Point mutations in a nanobody against a cupin type-2 domain-containing protein

The target is a cupin type-2 domain-containing protein from Burkholderiaceae.

Target sequence: MSELAIDKPGFFKKDELPTQVNQAQMVQQLLTGRNGMVVWSKIKAGTFTAAHTHHNEQITWVISGRMDFRLGDEKRTCVAGDLLLIPGNVEHEVLYVDECEIIEFFTPPRLDLFPAAAHSVFGI

Starting nanobody, with residues counted straight along the chain: QVQLVESGGGLVQAGGSLRLSCAASGRTSSIYAMGWFRQAPGKEREFVAAIFWSGGSTYYADSVKGRFTISRDNAKNTVYLQMNSLKPEDTAVYYCAANVKSTGTVTSPEQYNYWGQGTQVTVSS

The two are predicted to dock like this:
Amino acid sequence: MSELAIDKPGFFKKDELPTQVNQAQMVQQLLTGRNGMVVWSKIKAGTFTAAHTHHNEQITWVISGRMDFRLGDEKRTCVAGDLLLIPGNVEHEVLYVDECEIIEFFTPPRLDLFPAAAHSVFGI
Amino acid sequence: QVQLVESGGGLVQAGGSLRLSCAASGRTSSIYAMGWFRQAPGKEREFVAAIFWSGGSTYYADSVKGRFTISRDNAKNTVYLQMNSLKPEDTAVYYCAANVKSTGTVTSPEQYNYWGQGTQVTVSS
Repeated sequence: MSELAIDKPGFFKKDELPTQVNQAQMVQQLLTGRNGMVVWSKIKAGTFTAAHTHHNEQITWVISGRMDFRLGDEKRTCVAGDLLLIPGNVEHEVLYVDECEIIEFFTPPRLDLFPAAAHSVFGI
Repeated sequence: QVQLVESGGGLVQAGGSLRLSCAASGRTSSIYAMGWFRQAPGKEREFVAAIFWSGGSTYYADSVKGRFTISRDNAKNTVYLQMNSLKPEDTAVYYCAANVKSTGTVTSPEQYNYWGQGTQVTVSS
């Protein structure tokens, strides 16, 4: 992972951002500032993220595909064009029924998505 | 740390039904999903169905949709596979599997950490 330069203004193209593959085999590109982060993800059909929480507020924007999403006690099948607001510490889980593409926003940035060596730019 | 024991296999005529059970024991609080796979002689292990432990969402291979139903009893740490309208091509050893990873792909055998010994299902014509 390239060293983060979160205090330097810049112009970016999504396709030129470094690509990473997470534990669930999601193909991701990330751009973070000091106070917010965007993540582009491509996700294989049958992928899941088990019930979890995080303090970061999350907005998920479904670009393509179908996913079964649970927010607290409410379940919905989400499709292209749907947006989800997940306040901090609200339990959620998801099963990606089809191959999906999503864009997600987090505030504050999800430090767990970066190698520990990059965390120093956040003063931790 | 997780042990899985399948039961319920046997010989059945085409069009018949069987119900498989998979009892989980040990560190079962670590399970996020359980699934069924099957393997016919000379073939690769094939995904059949999976169920998520917390929310109960299910996912099925296309070849079994509408005929097979996966369900669970969390109090007994047991997963069931109800197999209806059985066909000779359903003949295989059926394996129960458990995933202790918080994320993954339910159709990929490598995502499952624990496996049972298997139970034979034979569907005669």

Every structure and binding effect below comes from computation; nobody has measured any of them.

1. The first mutant carries Val106→Pro, in CDR3 of the starting design, which serves as the first parent (the best design so far). Comment attached to Val106→Pro: predicted to hurt binding badly. In the parent, Val106 pairs backbone to backbone with the target's Gly46 through a hydrogen bond, and its side chain rests against Gly46 and Phe48, all on a target strand. With proline, the model can't settle on a reliable placement, so there are no new contacts to compare. A likely reason is that proline's rigid ring restricts a backbone that needs to lie along the strand. The parent stays as it was.

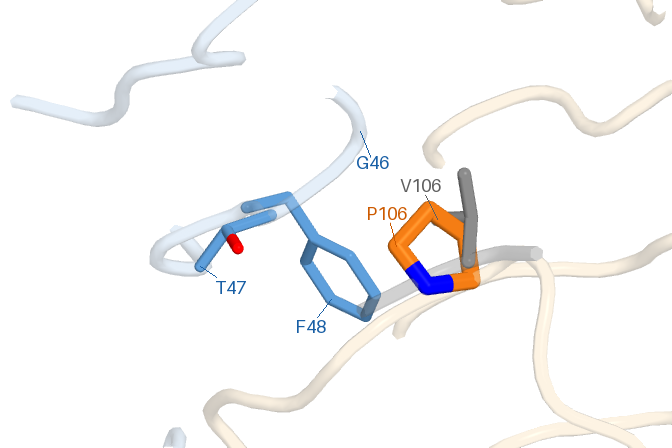
Close-up of Val106→Pro, with the old side chain in gray, the new one in orange and the target's Gly46, Thr47 and Phe48 in blue. The close-ups each come from a single predicted structure, whose polar contacts are dashed; only those that persist from model to model count as bonds in the text.

2. Next is Gly55→Ser, in CDR2. If we introduce Gly55→Ser, what we should see, going by the prediction, is tighter binding. The backbone of residue 55 hydrogen-bonds to the target's Lys75 before and after, so that link isn't what changes. Elsewhere, the binder's Tyr32 gains side-chain hydrogen bonds to the backbone of the target's Ala51 and to Glu93, while the binder's Thr105 loses one to Thr47. Serine is small and polar, which plausibly suits a spot next to charged target residues, though its own listed contact is no different from glycine's. This mutant becomes the new parent.

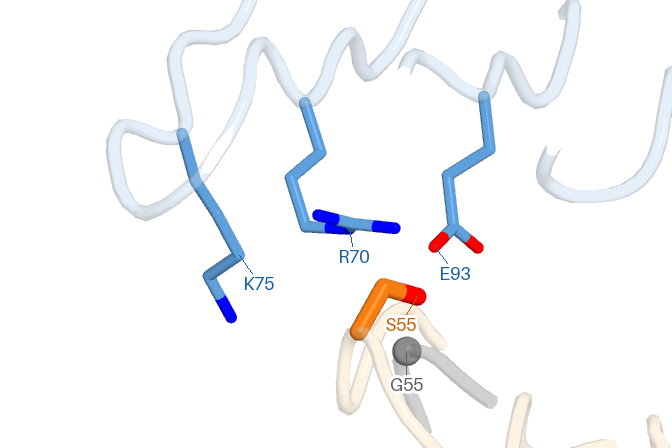
Close-up of Gly55→Ser, with the target's Arg70, Lys75 and Glu93.

3. Now Gly104→Asp, in the middle of CDR3. If Gly104→Asp is engineered into this binder, the target is predicted to find it a much looser partner. Gly104 has no side chain, and its backbone hydrogen-bonds to the backbone of the target's Phe48. With aspartate the model finds no dependable pose, so the new contacts can't be read. My inference is that a charged side chain is a poor fit where the binder's backbone runs this close to the target. The parent is unchanged.

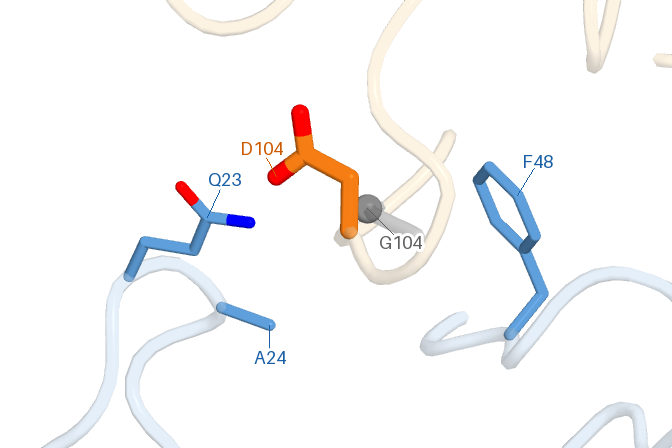
Close-up of Gly104→Asp, with the target's Gln23, Ala24 and Phe48.

4. The next mutation is Lys101→Asn, also in CDR3. Comment attached to Lys101→Asn: predicted to hurt binding. Lys101 only grazes the target's Phe48 and Ala50, and the asparagine only grazes Gln23 and Phe48. The larger shifts are elsewhere. The binder's Tyr32 loses its contact with Phe48 and its hydrogen bonds to Glu93 and the Ala51 backbone. In return, the binder's Tyr59 and Thr103 gain side-chain hydrogen bonds to the backbones of Val97 and Phe48, and its Asn99 now sits against Phe48. With gains and losses on both sides, the contacts don't really explain the result. The parent stays.

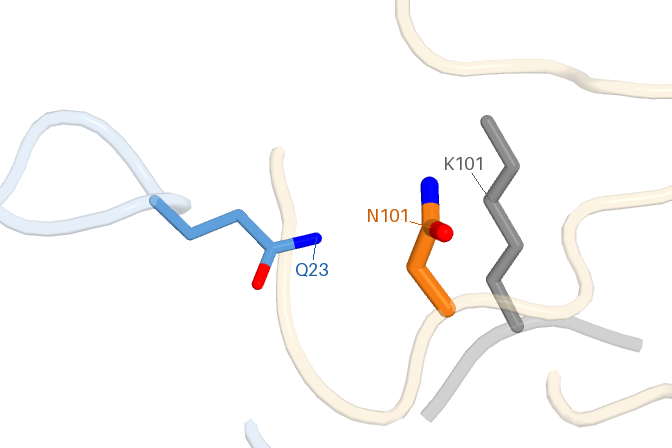
Close-up of Lys101→Asn, with the target's Gln23.

5. Back to position 104, this time with Gly104→Phe. If we introduce Gly104→Phe, what the model leads us to expect is much looser binding. The parent's glycine again offers only its backbone hydrogen bond to the backbone of the target's Phe48, and the phenylalanine version again gives no pose worth trusting. Since a small charged residue and a large aromatic one both fail here, the simplest inference is that there's no room for a side chain of either kind. The parent is kept.

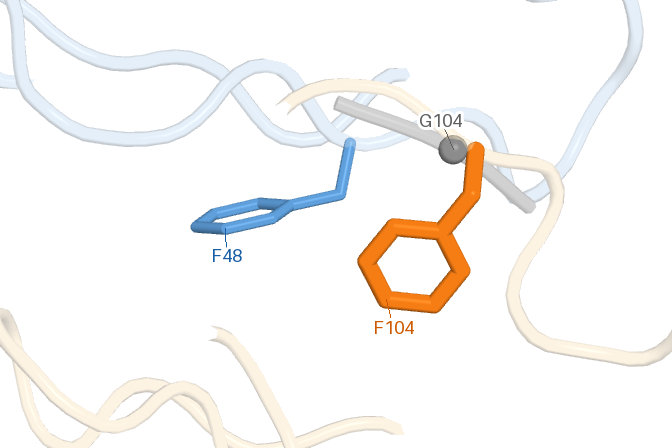
Close-up of Gly104→Phe, with the target's Phe48.

6. Tyr32→Arg is in CDR1. If Tyr32→Arg is engineered into this binder, the target is predicted to find it a tighter partner. That's surprising from the contacts: Tyr32 rests on the target's Phe48 and Ala50 and hydrogen-bonds to Glu93 and the Ala51 backbone, whereas Arg32 just brushes Ala50. Other binder residues pick up contacts, with Ser55 against Arg70, Ser57 against Leu95 and Val100 against Phe48, while Thr103 loses Thr49. Those gains may contribute, but arginine's own contacts don't account for the improvement. This mutant is the new parent.

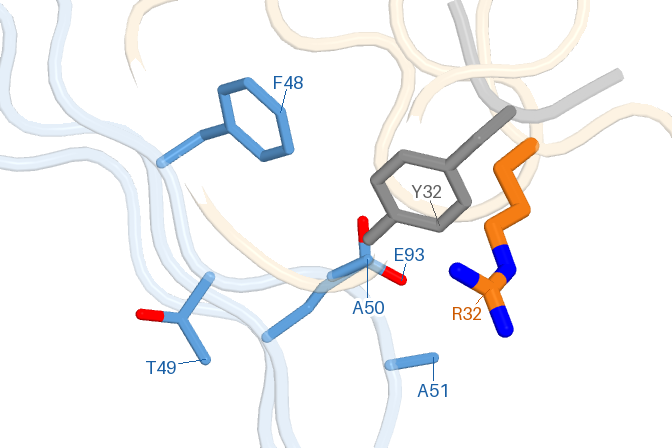
Close-up of Tyr32→Arg, with the target's Phe48, Thr49, Ala50, Ala51 and Glu93.

7. Gly56→Ser sits in CDR2, right beside the serine introduced earlier. Comment attached to Gly56→Ser: predicted to hurt binding. Glycine and serine both make only a light touch on the target's Lys75, so the contacts say little about why. One possibility is that the loop needs glycine's flexibility at this point. The parent carries on without this mutation.

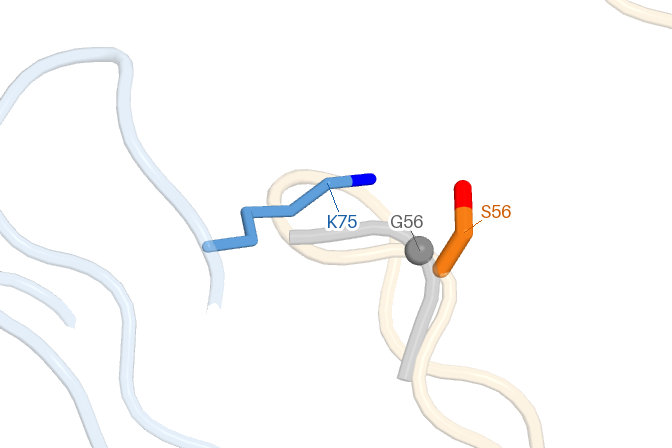
Close-up of Gly56→Ser, with the target's Lys75.

8. Tyr59→Thr is at the end of CDR2. If we introduce Tyr59→Thr, what we will see, if the prediction holds, is much looser binding. Tyr59 lies against the target's Gly46, Leu95 and Val97, and its side chain hydrogen-bonds to the backbone of Gly46. Threonine keeps no steady contact with the target at all. The binder's Ser54 gains a hydrogen bond to Glu93 and its Asn99 reaches Phe48, but Ser55 leaves Arg70 and Val100 leaves Phe48. Threonine is probably just too small to replace the aromatic ring. The parent stays put.

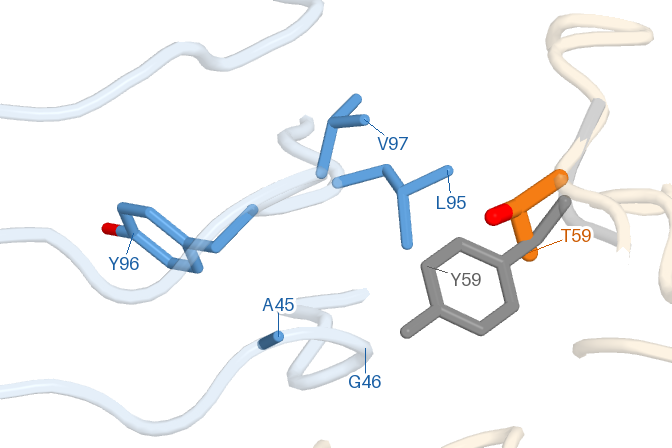
Close-up of Tyr59→Thr, with the target's Ala45, Gly46, Leu95, Tyr96 and Val97.

9. Ser55→Gly puts the original glycine back, now in a parent that has Arg32. If Ser55→Gly is engineered into this binder, the target is predicted to find it a much looser partner. Ser55 touches the target's Arg70 and Glu93 and hydrogen-bonds to Lys75 through its backbone. Glycine keeps that backbone bond and adds one to Glu93, but the side-chain contacts go. The binder's Arg32 now rests on Ala50, and Asn99 replaces Val100 against Phe48. The inference is that the small serine side chain is worth having here. The parent keeps its serine.

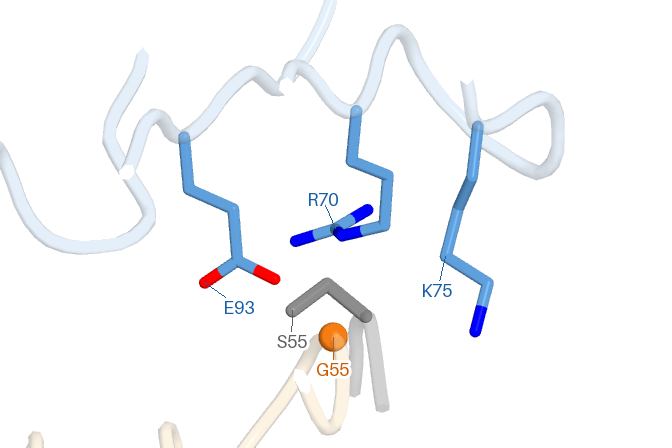
Close-up of Ser55→Gly, with the target's Arg70, Lys75 and Glu93.

10. Ser57→Phe is another CDR2 mutation. Comment attached to Ser57→Phe: predicted to help binding. Ser57 hydrogen-bonds to the target's Asp68 and touches Asp68 and Leu95. Phenylalanine gives up the hydrogen bond but spreads over Asp68, Phe69, Arg70, Lys75 and Leu95. Nearby, the binder's Arg32 settles on Ala50 and Ser54 hydrogen-bonds to Glu93, while Ser55 loses Arg70 and Val100 loses Phe48. A large aromatic side chain probably gains more from this broad surface than the lost hydrogen bond costs. This mutant becomes the parent.

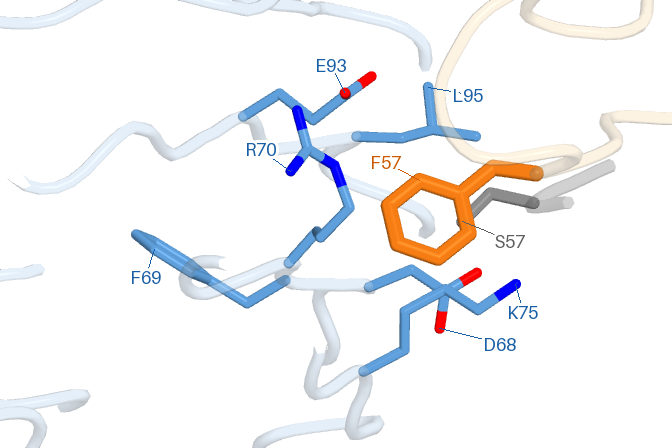
Close-up of Ser57→Phe, with the target's Asp68, Phe69, Arg70, Lys75, Glu93 and Leu95.

11. Position 55 comes up again with Ser55→Gln. If we introduce Ser55→Gln, what we can expect from the model is much looser binding. In the parent, Ser55 hydrogen-bonds to the target's Lys75 through its backbone and to Glu93 through its side chain. Glutamine lies against Arg70, Lys75 and Glu93 but loses both hydrogen bonds, and the binder's Gln111 also comes away from Phe48. Glutamine is polar too, so size looks like the problem. The parent is unchanged.

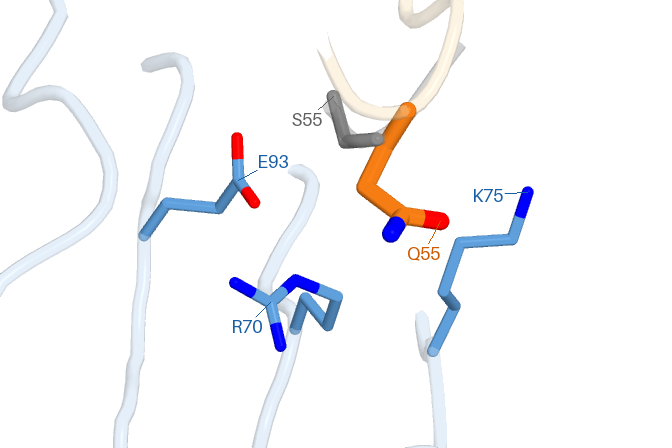
Close-up of Ser55→Gln, with the target's Arg70, Lys75 and Glu93.

12. Gln111→Ile is near the end of CDR3. If Gln111→Ile is engineered into this binder, the target is predicted to find it an essentially unchanged partner. Both side chains rest against the target's Phe48. That contact seems to need some bulk but not a polar group, so isoleucine can stand in for glutamine. With no gain, the parent stays.

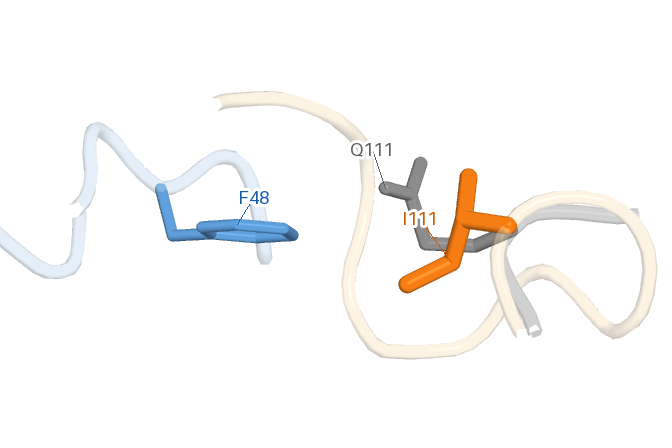
Close-up of Gln111→Ile, with the target's Phe48.

13. Thr103→Tyr is in CDR3. Comment attached to Thr103→Tyr: predicted not to matter much for binding. Thr103 touches the target's Ala24, and its side chain hydrogen-bonds to the backbone of Phe48. Tyrosine drops that bond, makes one to Gln23 instead, and covers both Gln23 and Ala24. It looks like an even trade, one hydrogen bond for another. The parent isn't replaced.

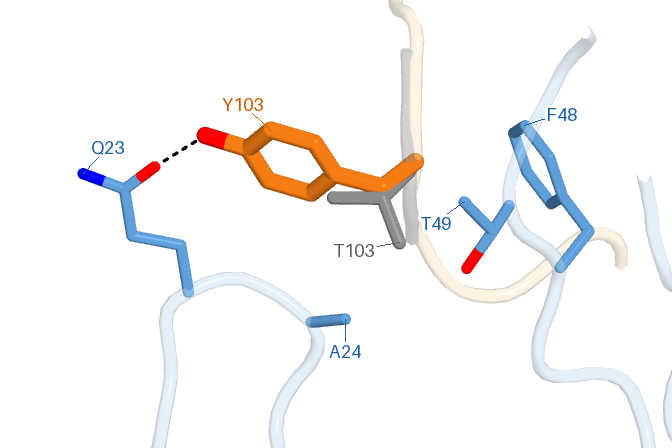
Close-up of Thr103→Tyr, with the target's Gln23, Ala24, Phe48 and Thr49.

14. Val106→Pro returns, now in the parent with Arg32, Ser55 and Phe57. If we introduce Val106→Pro, what the prediction shows is much looser binding. This time there is a pose to read. Proline still touches the target's Gly46 and Phe48, as valine does, but the backbone hydrogen bond to Gly46 is gone. The binder's Ser55 gains a backbone hydrogen bond to Glu93, and Gln111 loses Phe48. Since the side-chain contact survives, the lost backbone pairing is the likelier cause. The parent keeps its valine.

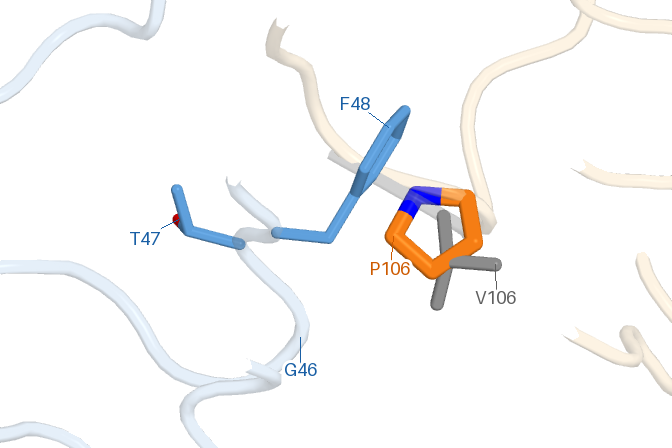
Close-up of Val106→Pro in the later parent, with the target's Gly46, Thr47 and Phe48.

15. Tyr59→Glu tests the end of CDR2 again. If Tyr59→Glu is engineered into this binder, the target is predicted to find it a much looser partner. Tyr59 covers the target's Gly46, Leu95 and Val97 and hydrogen-bonds to the Val97 backbone. Glutamate manages only a faint touch on Leu95 and Val97. A negative charge sits poorly against these nonpolar residues, and the aromatic ring is missing, as it was with threonine. The parent stays.

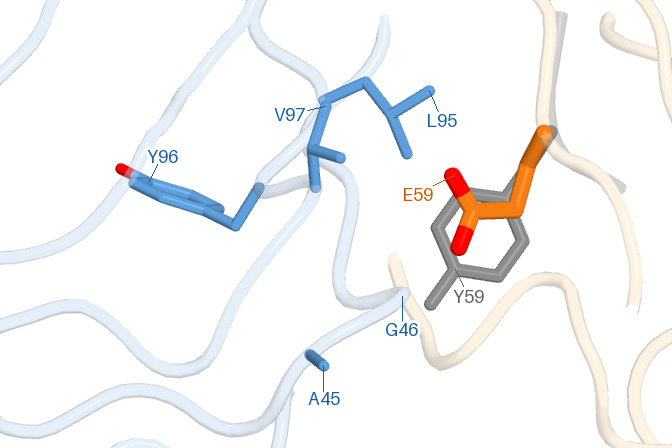
Close-up of Tyr59→Glu, with the target's Ala45, Gly46, Leu95, Tyr96 and Val97.

16. Ser102→Ala is in CDR3. Comment attached to Ser102→Ala: predicted to make little difference to binding. Residue 102 works through its backbone, which hydrogen-bonds to the backbone of the target's Ala50 with either side chain. The binder's Thr103 also gains a hydrogen bond to Thr49, without visible benefit. The serine hydroxyl is apparently dispensable. The parent is kept.

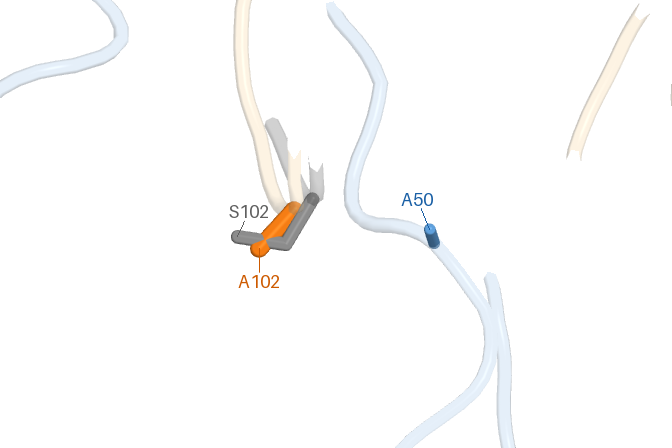
Close-up of Ser102→Ala, with the target's Ala50.

17. Phe57→Val trims the aromatic residue in CDR2. If we introduce Phe57→Val, what the model predicts is much looser binding. Phe57 spans the target's Asp68, Phe69, Arg70, Lys75 and Leu95; valine holds only Leu95. The binder's Ser55 also loses its contact with Glu93 and its hydrogen bonds to Lys75 and Glu93. New contacts from Arg32 and Asn99 to Phe48, and a hydrogen bond from Thr105 to the Ala24 backbone, don't appear to make up for it. Valine is nonpolar too, so its smaller size is the likely weakness. The parent keeps phenylalanine.

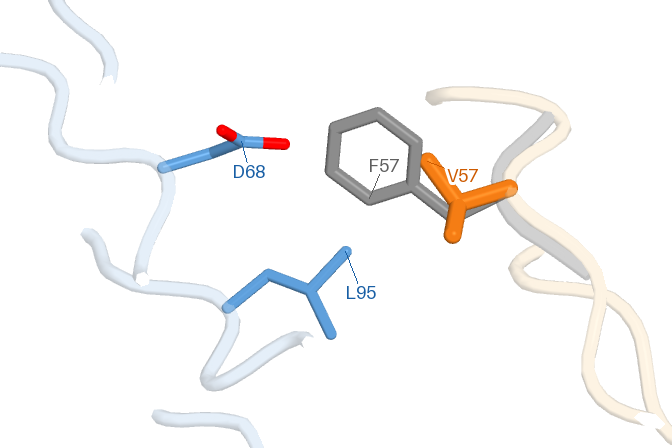
Close-up of Phe57→Val, with the old binder laid onto the new pose and the target's Asp68 and Leu95 shown.

18. Thr105→Lys is in CDR3. If Thr105→Lys is engineered into this binder, the target is predicted to find it a more or less unchanged partner. Threonine skims the target's Ala24, Ala45, Gly46, Thr47 and Phe48. Lysine skims much the same stretch, swapping Ala24 for Lys44. With contacts this light on both sides, the side chain probably carries little of the binding. The parent stands.

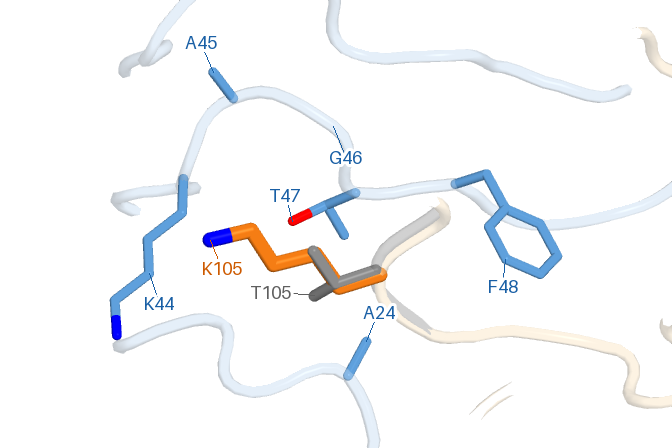
Close-up of Thr105→Lys, with the target's Ala24, Lys44, Ala45, Gly46, Thr47 and Phe48.

The overall best is therefore the mutant Tyr32→Arg/Gly55→Ser/Ser57→Phe, which is predicted to bind far better than the starting design, with a confidently modelled interface.

Final sequence: QVQLVESGGGLVQAGGSLRLSCAASGRTSSIRAMGWFRQAPGKEREFVAAIFWSSGFTYYADSVKGRFTISRDNAKNTVYLQMNSLKPEDTAVYYCAANVKSTGTVTSPEQYNYWGQGTQVTVSS

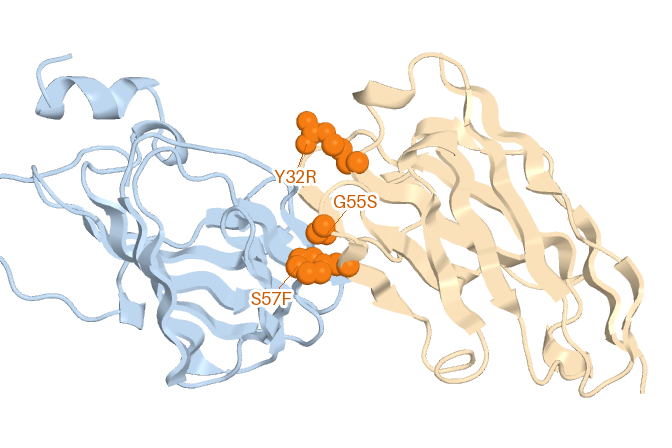
The whole final complex, with the target in pale blue, the binder in pale orange and the side chains that differ from the start as orange spheres.

So what does this target want from a binder? In CDR2, the predictions favor a large aromatic residue at 57, spread over Asp68 to Arg70, Lys75 and Leu95; serine does less well and valine loses badly to phenylalanine. They favor tyrosine at 59, against Gly46, Leu95 and Val97, and neither threonine nor glutamate replaces it. Position 55 wants a small serine near Lys75 and Glu93, since glycine gives too little and glutamine seems too big. Glycine is also the better choice at 56, for reasons that remain unclear.

In CDR3, the backbone does much of the work along Gly46 to Ala50. Keep glycine at 104, where aspartate and phenylalanine both fail, and avoid proline at 106, which fails in two different parents. Lysine is favored over asparagine at 101, though the contacts don't say why. Positions 102, 103, 105 and 111 tolerate the single changes tried, so they look like places to adjust other properties. In CDR1, arginine beats tyrosine at 32, but treat that as an observation without a clear mechanism. Phe52, against Phe48 and Leu95, and Ser54, hydrogen-bonded to Arg70 and Glu93, also belong to the final modelled interface, but neither is mutated here, so how much they matter is still open.